Designing an antibody Fv against a phage protein

The site on this target, a phage protein from Pseudomonadota, poses a problem of mixed chemistry. Its largely helical surface sets acidic and basic side chains beside aromatic and aliphatic ones, so a binder must cover nonpolar surface without leaving buried charges unpaired. All structures and binding effects here are computed predictions, not measurements.

Target sequence: MNKKPPKSYMSEEEREKLRARGISQNNIYVFESRAADKANDDKTSWEWLAMAELPAPALLGLKKRCGAQFIRDMGFPTRRADAEYGQDWLDRDIIIASVPF

Starting design: VH: EVQLVQSGAEVKKPGASVKVSCKASGYDFNLHNIHWVRQAPGQGLEWIGWIIPNDGDTTYRRKFQGRVTMTADTSTSTVYMELSSLRSEDTAVYYCARGNPLFGKLDYWGQGTLVTVSS VL: DVQVTQSPSSLSASVGDRVTITCRSSQSSFNGLGDDALSWYLHKPGKAPQLLIYEASTRASGVPDRFSGSGSGTDFTLTISSLQPEDFATYYCQQDYNGIYTFGQGTKVEIK

Modelled complex:
């Protein structure tokens, strides 16, 4: 069950340079997301980002800025956030005490 | 093409409230949050807050907490900002802007709505 | 709250000049990915602000390459390599700290 990859705005040469630098596949998805955003293709940008297993704090930050339902609808991998915050974290308010508001 | 179209200019007396609308088109309304930013005469840009249209969740700059209310109508792709207990220093052009939370930027802006508060 | 300060508050320049505007924040931005969430905008009276630069150094679509951004952490710079007549405007930097946006006070670039 392989998800069809989104349209890429990066050349294979650009991807190969990133791999040669030791950049992980998850981070390559983030680079793909940035390339799609620069091309003004918002949906593709989010689709690329949703392929990445983002660090738990990054995904929690996206929940704050985009909402829990958005995280569910886009299908973001939650494994890291589940491990860090508990599997019901999307339904709870998680406060990081060291982050000012 | 992404567009944010705001309601027209308002003239209000001190103590009244104003509600400004912002209709979004040209993108999936639920992919971005909407921010409000104002500029008083002779002053810089001042961020007010944002709303997540899908969930209705909001975040306001502390200065505006208690006076501002943002709402969304997803069926019309429209966001509203209501500012209450108006004072003369609330005279400003009010902008809505589409936020891209991944990159922390405001990439598309409405045309602005002049709100004048005078006695 | 994060404090964001621009320098200078205003400057006078001629067409063709190199212009440098700085932006300093009291805290680094935070998004959990280590990115510098710092943007620059151009604003002219009667018009909406226009995004120029985001993530410190990335030009927005359609922005001429005479505009460049640099810096990291708490110190950032917008450079206009050769000022054009349409560049006389007020410039703002803006930081995103975990969803809280803060604008600098602005820098007015005027014709000499």
């Amino acid at each position: 069950m392989n998800k069809k990859p989104p349209k890429s705005y990066m050349s294979e040469e650009e991807r190969e340079k990133l791999r040669a630098r030791g950049i992980s596949q998850n981070n390559i998805y983030v680079f793909e997301s940035r390339a799609a955003d620069k091309a003004n293709d918002d949906k593709t940008s989010w689709e690329w980002l949703a392929m990445a297993e983002l660090p738990a704090p990054a995904l929690l930050g996206l929940k704050k800025r985009c909402g829990a339902q958005f995280i569910r609808d886009m299908g973001f991998p939650t494994r890291r956030a589940d491990a860090e915050y508990g599997q019901d974290w999307l339904d709870r308010d998680i406060i990081i005490a060291s982050v000012p508001f | 093409e992404v567009q944010l179209v705001q309601s027209g200019a308002e003239v209000k007396k001190p103590g009244a409230s104003v509600k400004v609308s912002c209709k979004a088109s040209g993108y999936d309304f639920n992919l971005h949050n909407i921010h409000w930013v104002r500029q008083a005469p002779g002053q810089g840009l001042e961020w007010i807050g944002w709303i997540i249209p899908n969930d209705g969740d909001t975040t306001y700059r502390r200065k505006f907490q208690g006076r501002v209310t943002m709402t969304a109508d997803t069926s019309t792709s429209t966001v509203y900002m209501e500012l209450s207990s108006l004072r003369s220093e609330d005279t400003a052009v009010y902008y809505c802007a589409r936020g891209n939370p991944l990159f922390g930027k405001l990439d598309y802006w409405g045309q602005g709505t002049l709100v004048t508060v005078s006695s | 709250d994060v404090q964001v300060t621009q320098s200078p508050s205003s400057l006078s320049a001629s067409v063709g000049d190199r212009v440098t505007i700085t932006c300093r924040s009291s805290q680094s931005s935070f998004n959990g990915l280590g990115d510098d969430a710092l943007s620059w905008y151009l604003h002219k009276p009667g018009k909406a602000p226009q995004l120029l630069i985001y993530e410190a150094s990335t030009r927005a679509s359609g922005v001429p390459d005479r505009f460049s951004g640099s810096g990291s952490g708490t110190d950032f710079t917008l450079t206009i390599s050769s000022l054009q007549p349409e560049d006389f405007a007020t410039y703002y930097c803006q930081q995103d700290y975990n969803g809280i946006y803060t604008f600098g006070q602005g820098t007015k670039v005027e014709i000499k």

Numbering runs sequentially along each chain, not by an antibody scheme. At the start, heavy R98 and K105 pair with target D42 and D37, light D35 and E55 pair with target R34, and heavy P101 and L102 lie against target W46. Each mutant is made from and compared with the parent sequence, meaning the best design so far.

Mutant 1. Light I100L changes a CDR-L3 residue that rests against target F101. In terms of predicted binding, the substitution makes the binder superior to the parent sequence, and it is carried forward. The leucine holds no steady contact with the target, so the contacts do not explain the gain.

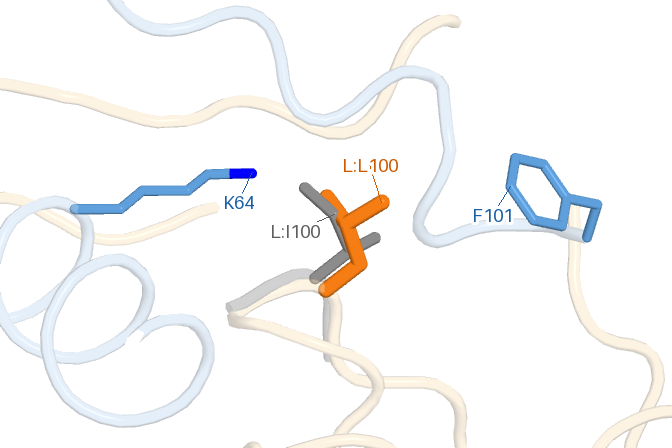
Light I100L near target K64 and F101, with the old side chain gray, the new one orange and target residues blue. Here and below, any dashes link polar atoms that lie close in one sampled model; the text counts only contacts that most of the models share.

Mutant 2. Heavy P101W replaces a CDR-H3 proline that lies against target W46, R65 and C66 and hydrogen bonds through its backbone to that arginine. The computed verdict is a large loss, and proline stays. No reliable pose emerges. Proline is compact and restricts the backbone, so the loop may depend on its size, its rigidity or both.

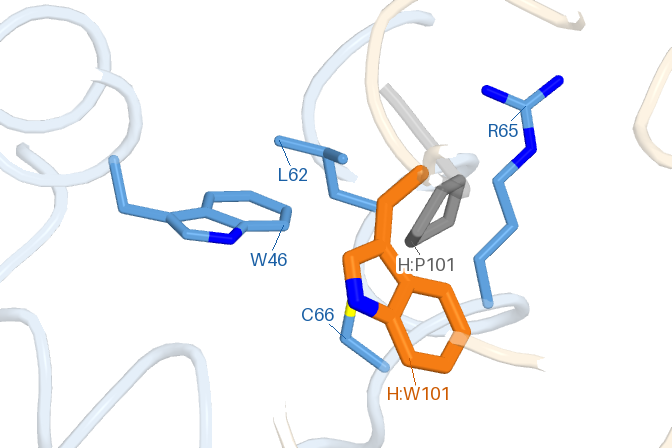
Heavy P101W with target W46, L62, R65 and C66.

Mutant 3. Heavy I52L alters a CDR-H2 residue in contact with target R65 and C66. The modelled interface is far worse than that of the parent sequence, which stands. The mutant cannot be placed with confidence. Since the two side chains are isomers, the position probably depends on the shape of isoleucine, which branches closer to the backbone.

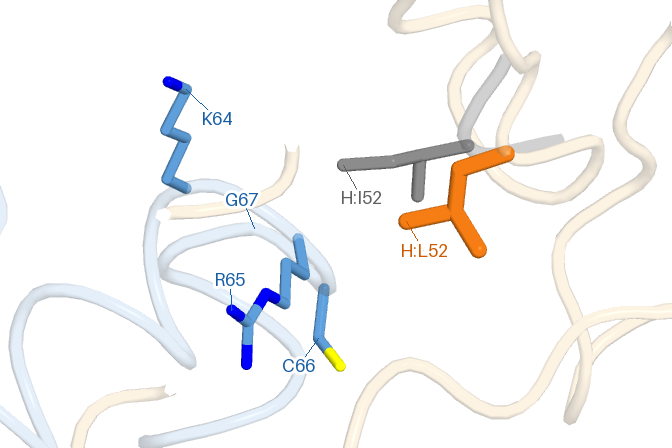
Heavy I52L with target K64, R65, C66 and G67.

Mutant 4. Heavy L31K exchanges a CDR-H1 leucine that touches target D42, K43 and W46, with a hydrogen bond from its backbone to the tryptophan. With this substitution, affinity is predicted to fall sharply, so it is dropped. The binding geometry is uncertain, but a long, charged side chain may sit poorly beside the ring of target W46 and the like charge of target K43.

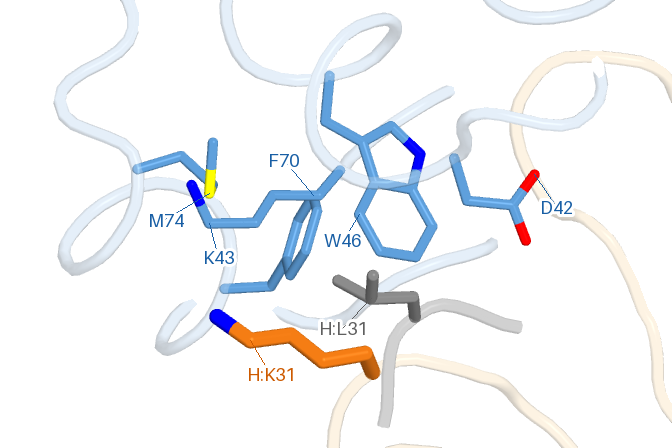
Heavy L31K with target D42, K43, W46 and F70.

Mutant 5. Light N98L replaces a CDR-L3 asparagine that hydrogen bonds to target R65 and, through its backbone, to target K64. In predicted binding, the mutant is inferior to the parent sequence and is set aside. There is no dependable pose to inspect. A leucine side chain cannot form hydrogen bonds, which plausibly matters beside these basic residues.

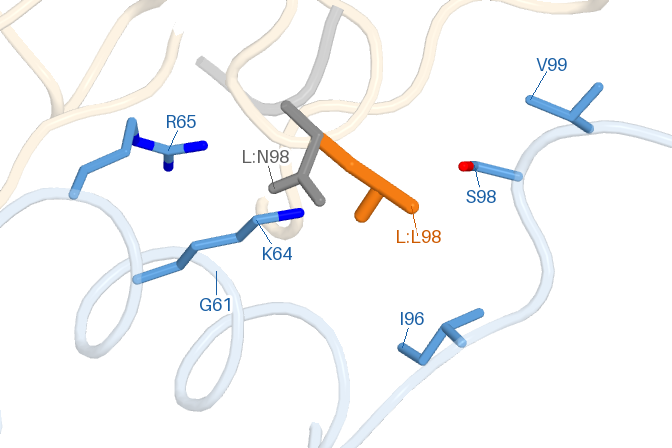
Light N98L with target G61, K64, R65 and V99.

Mutant 6. Heavy L31Q + light N31V changes the leucine against target D42, K43 and W46, along with a CDR-L1 asparagine that grazes target A58. The predicted verdict is a large loss, and neither substitution is kept. With no trustworthy pose and two changes at once, the cause cannot be assigned, although glutamine, like lysine, puts a long polar side chain at heavy 31.

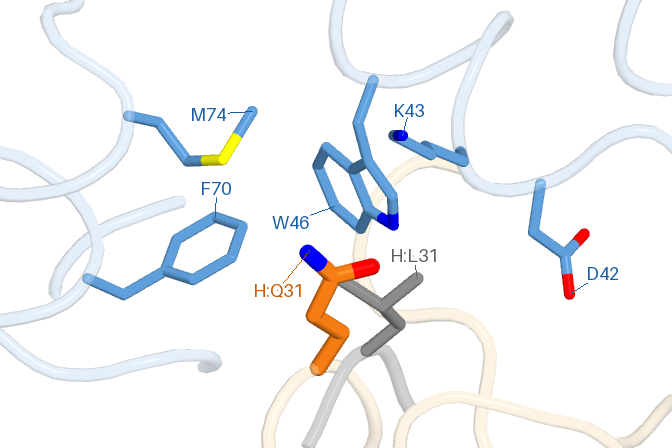
Heavy L31Q with target D42, K43, W46 and F70.

Mutant 7. Heavy R98K swaps the CDR-H3 arginine that forms a salt bridge with target D42. The modelled interface is about equal to that of the parent sequence, which is retained. Lysine keeps the bridge, suggesting that positive charge is the main requirement. Elsewhere, heavy N33 gains a hydrogen bond to the backbone of target R65, while heavy L31 loses its packing against target W46.

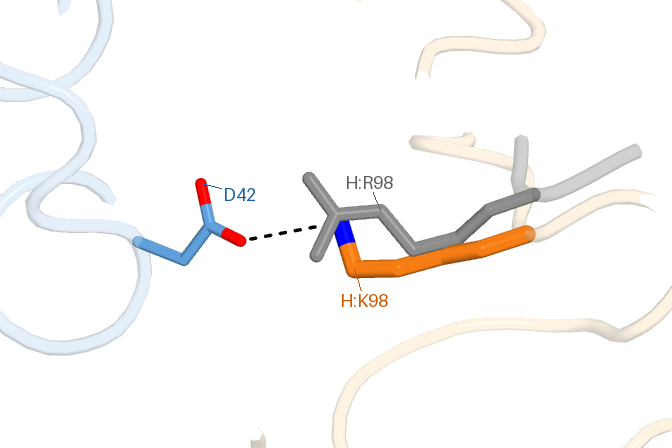
Heavy R98K with target D42.

Mutant 8. Heavy L31G removes the side chain that meets target D42, K43 and W46. With this change, affinity is expected to increase, and the mutant becomes the parent sequence. Glycine only brushes target W46 and F70, but heavy N30 now leans on target F70 and light Y54 on target D37, which loses its hydrogen bond to heavy N100. Glycine may let the loop settle in a way that longer side chains hinder.

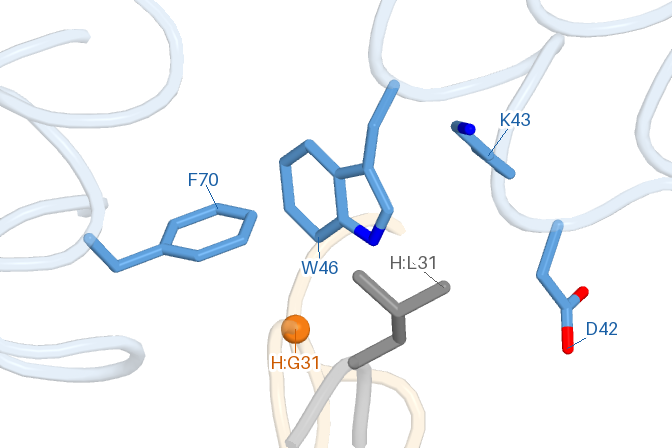
Heavy L31G with target D42, K43, W46 and F70.

Mutant 9. Light G32F + light L33F alters neighbors in CDR-L1, where the glycine skims target P55 and A58 and the leucine rests on both. In terms of predicted binding, the pair makes the binder far superior to the parent sequence, and both are carried forward. Light F32 reaches target L49, L54 and F101, while light F33 lies against target V30 and R34. Heavy H32 gains contact with target W46, and heavy I52 and D55 with target G67, as heavy N30 leaves target F70 and heavy W50 leaves target K64 and R65. The rings probably bury more nonpolar surface, though neither can be credited alone.

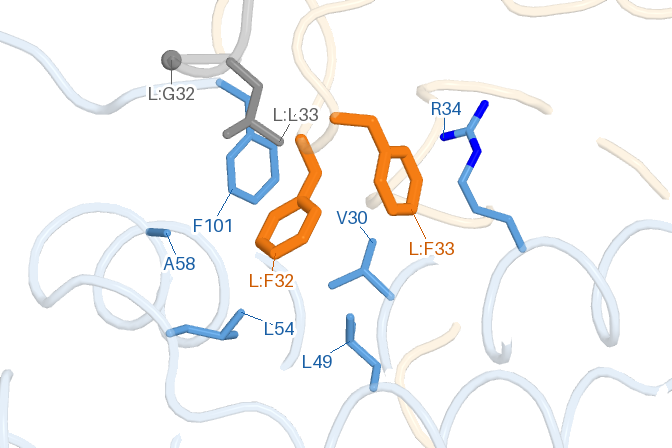
Light G32F + light L33F, the old binder overlaid on the new pose, with target V30, R34, L49, L54, A58 and F101.

Mutant 10. Heavy P101L replaces the CDR-H3 proline, which now sits against target W46 and R65. The computed verdict is a large loss, so the parent sequence is unchanged. No convincing pose results. Leucine is nonpolar and smaller than tryptophan, which suggests that hydrophobicity alone cannot stand in for the proline ring.

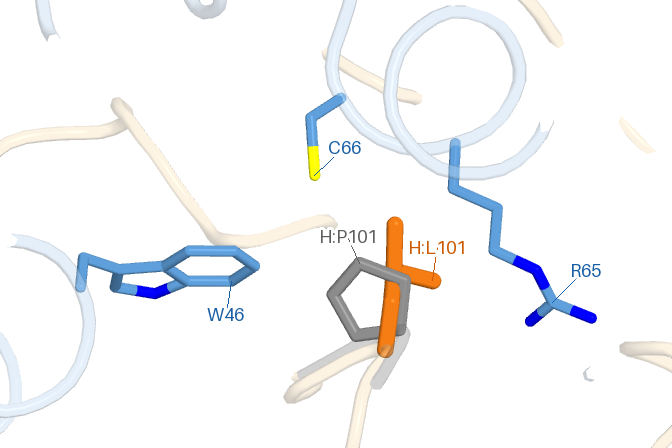
Heavy P101L with target W46, R65 and C66.

Mutant 11. Heavy H32R + heavy D55Q changes a CDR-H1 histidine touching target D42 and W46, and a CDR-H2 aspartate that touches target G67 and hydrogen bonds to the backbone of target A68. The interface is predicted to be worse than that of the parent sequence, and both are dropped. Heavy R32 forms a salt bridge with target D42 but gives up the tryptophan, while heavy Q55 keeps the glycine contact without the hydrogen bond. These losses may outweigh the bridge and the new hydrogen bonds from heavy N100 and P101 to target D37 and R65, but the two substitutions cannot be separated.

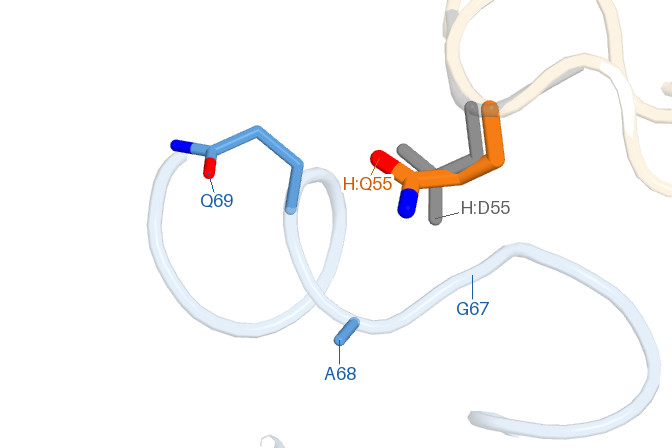
Heavy D55Q with target G67, A68 and Q69.

Mutant 12. Heavy I52F + light F30Y changes the isoleucine lying along target R65, C66 and G67, and a CDR-L1 phenylalanine at the fringe of target P100 and F101. With this pair, affinity is expected to decrease steeply, and neither is kept. Light Y30 remains peripheral, whereas heavy F52 shifts to target C66 and F70. Some nearby contacts form, but heavy H32 leaves target W46, and the hydrogen bonds from heavy Y108 to target N40 and light Y54 to target D37 disappear. A shape mismatch at heavy 52 would agree with mutant 3, although this pair does not isolate it.

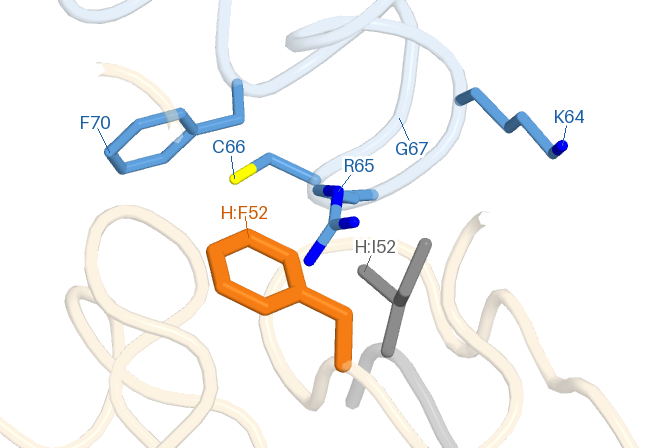
Heavy I52F with target R65, C66, G67 and F70.

Mutant 13. Light G99W replaces a CDR-L3 glycine in faint contact with target R65. In modelled binding, the mutant is inferior to the parent sequence, so glycine stays. Tryptophan spreads over target K64, R65 and V99, but heavy P101 loses contact with target W46. The added bulk may shift the binder enough to cost more than the new packing returns.

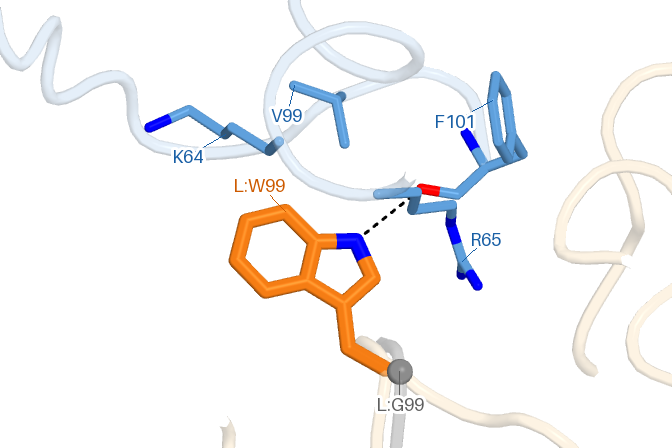
Light G99W with target K64, R65, V99 and F101.

Mutant 14. Heavy N30L changes a CDR-H1 asparagine resting on target W46. The predicted verdict is neutral, and the parent sequence is retained. Leucine touches target K43, W46 and F70, while heavy P101 trades target W46 for target C66. The wider nonpolar contact may simply be offset by that shift.

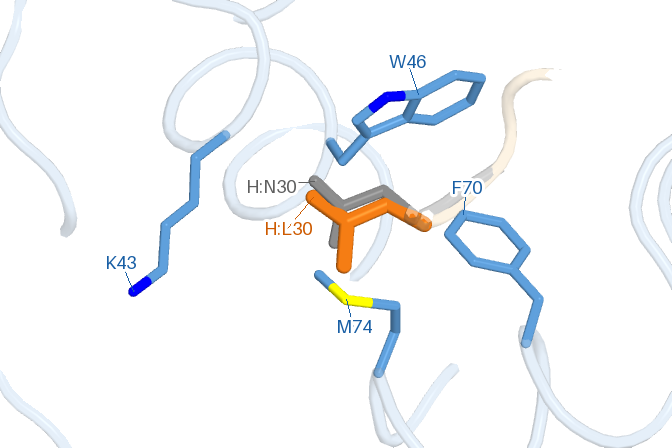
Heavy N30L with target K43, W46, F70 and M74.

Mutant 15. Heavy P101Q puts a polar side chain in place of the proline against target W46 and R65. The computed interface is far worse than that of the parent sequence, and proline remains. Glutamine contacts target R65 and C66 and hydrogen bonds to the arginine's backbone, but neither it nor heavy H32 lies against target W46, and heavy I52 loses target G67. Aromatic, aliphatic and polar replacements all fare badly, pointing to a need for proline's own geometry.

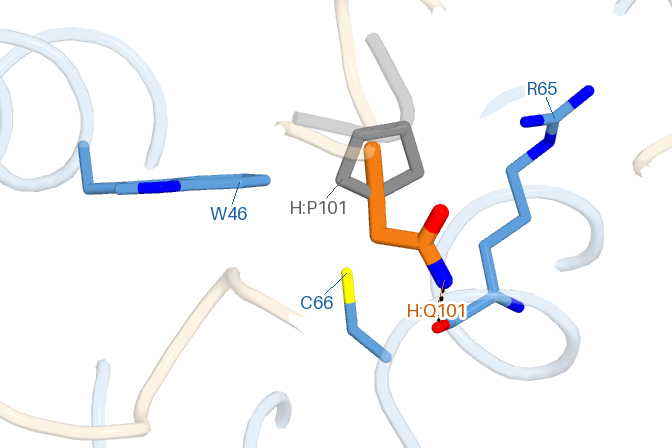
Heavy P101Q with target W46, R65 and C66.

The best design overall carries light I100L + heavy L31G + light G32F + light L33F. Its interface is modelled with confidence, and it is predicted to bind far better than the start.

Final sequence: VH: EVQLVQSGAEVKKPGASVKVSCKASGYDFNGHNIHWVRQAPGQGLEWIGWIIPNDGDTTYRRKFQGRVTMTADTSTSTVYMELSSLRSEDTAVYYCARGNPLFGKLDYWGQGTLVTVSS VL: DVQVTQSPSSLSASVGDRVTITCRSSQSSFNFFGDDALSWYLHKPGKAPQLLIYEASTRASGVPDRFSGSGSGTDFTLTISSLQPEDFATYYCQQDYNGLYTFGQGTKVEIK

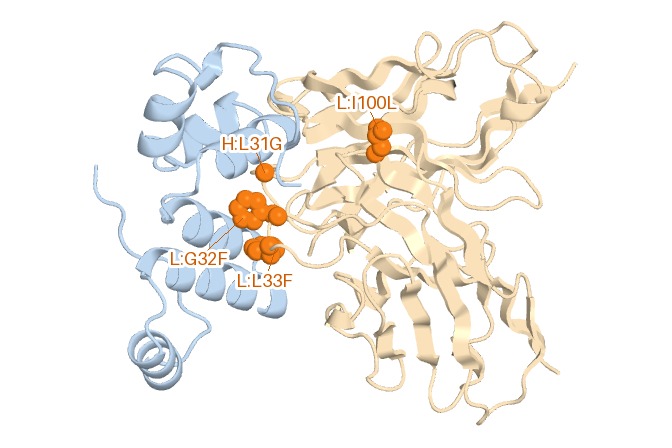
The final complex, with the target pale blue, the binder pale orange and side chains that differ from the start as orange spheres.

Against this target, the predictions favor nonpolar packing supported by paired charges. Phenylalanines at light 32 and 33 together cover target V30, R34, L49, L54 and F101, while heavy H32, P101 and L102 gather around target W46. Proline is favored at heavy 101, isoleucine at heavy 52, glycine at heavy 31 and, for unclear reasons, leucine at light 100. Either arginine or lysine at heavy 98 serves target D42. The model also pairs heavy K105 with target D37, light D35 and E55 with target R34, and light D96 with target R65, though no mutant tests these.

The predictions disfavor lysine at heavy 31, leucine at light 98, tryptophan at light 99, and heavy H32R + heavy D55Q. They also caution against adding contacts at the expense of the packing around target W46.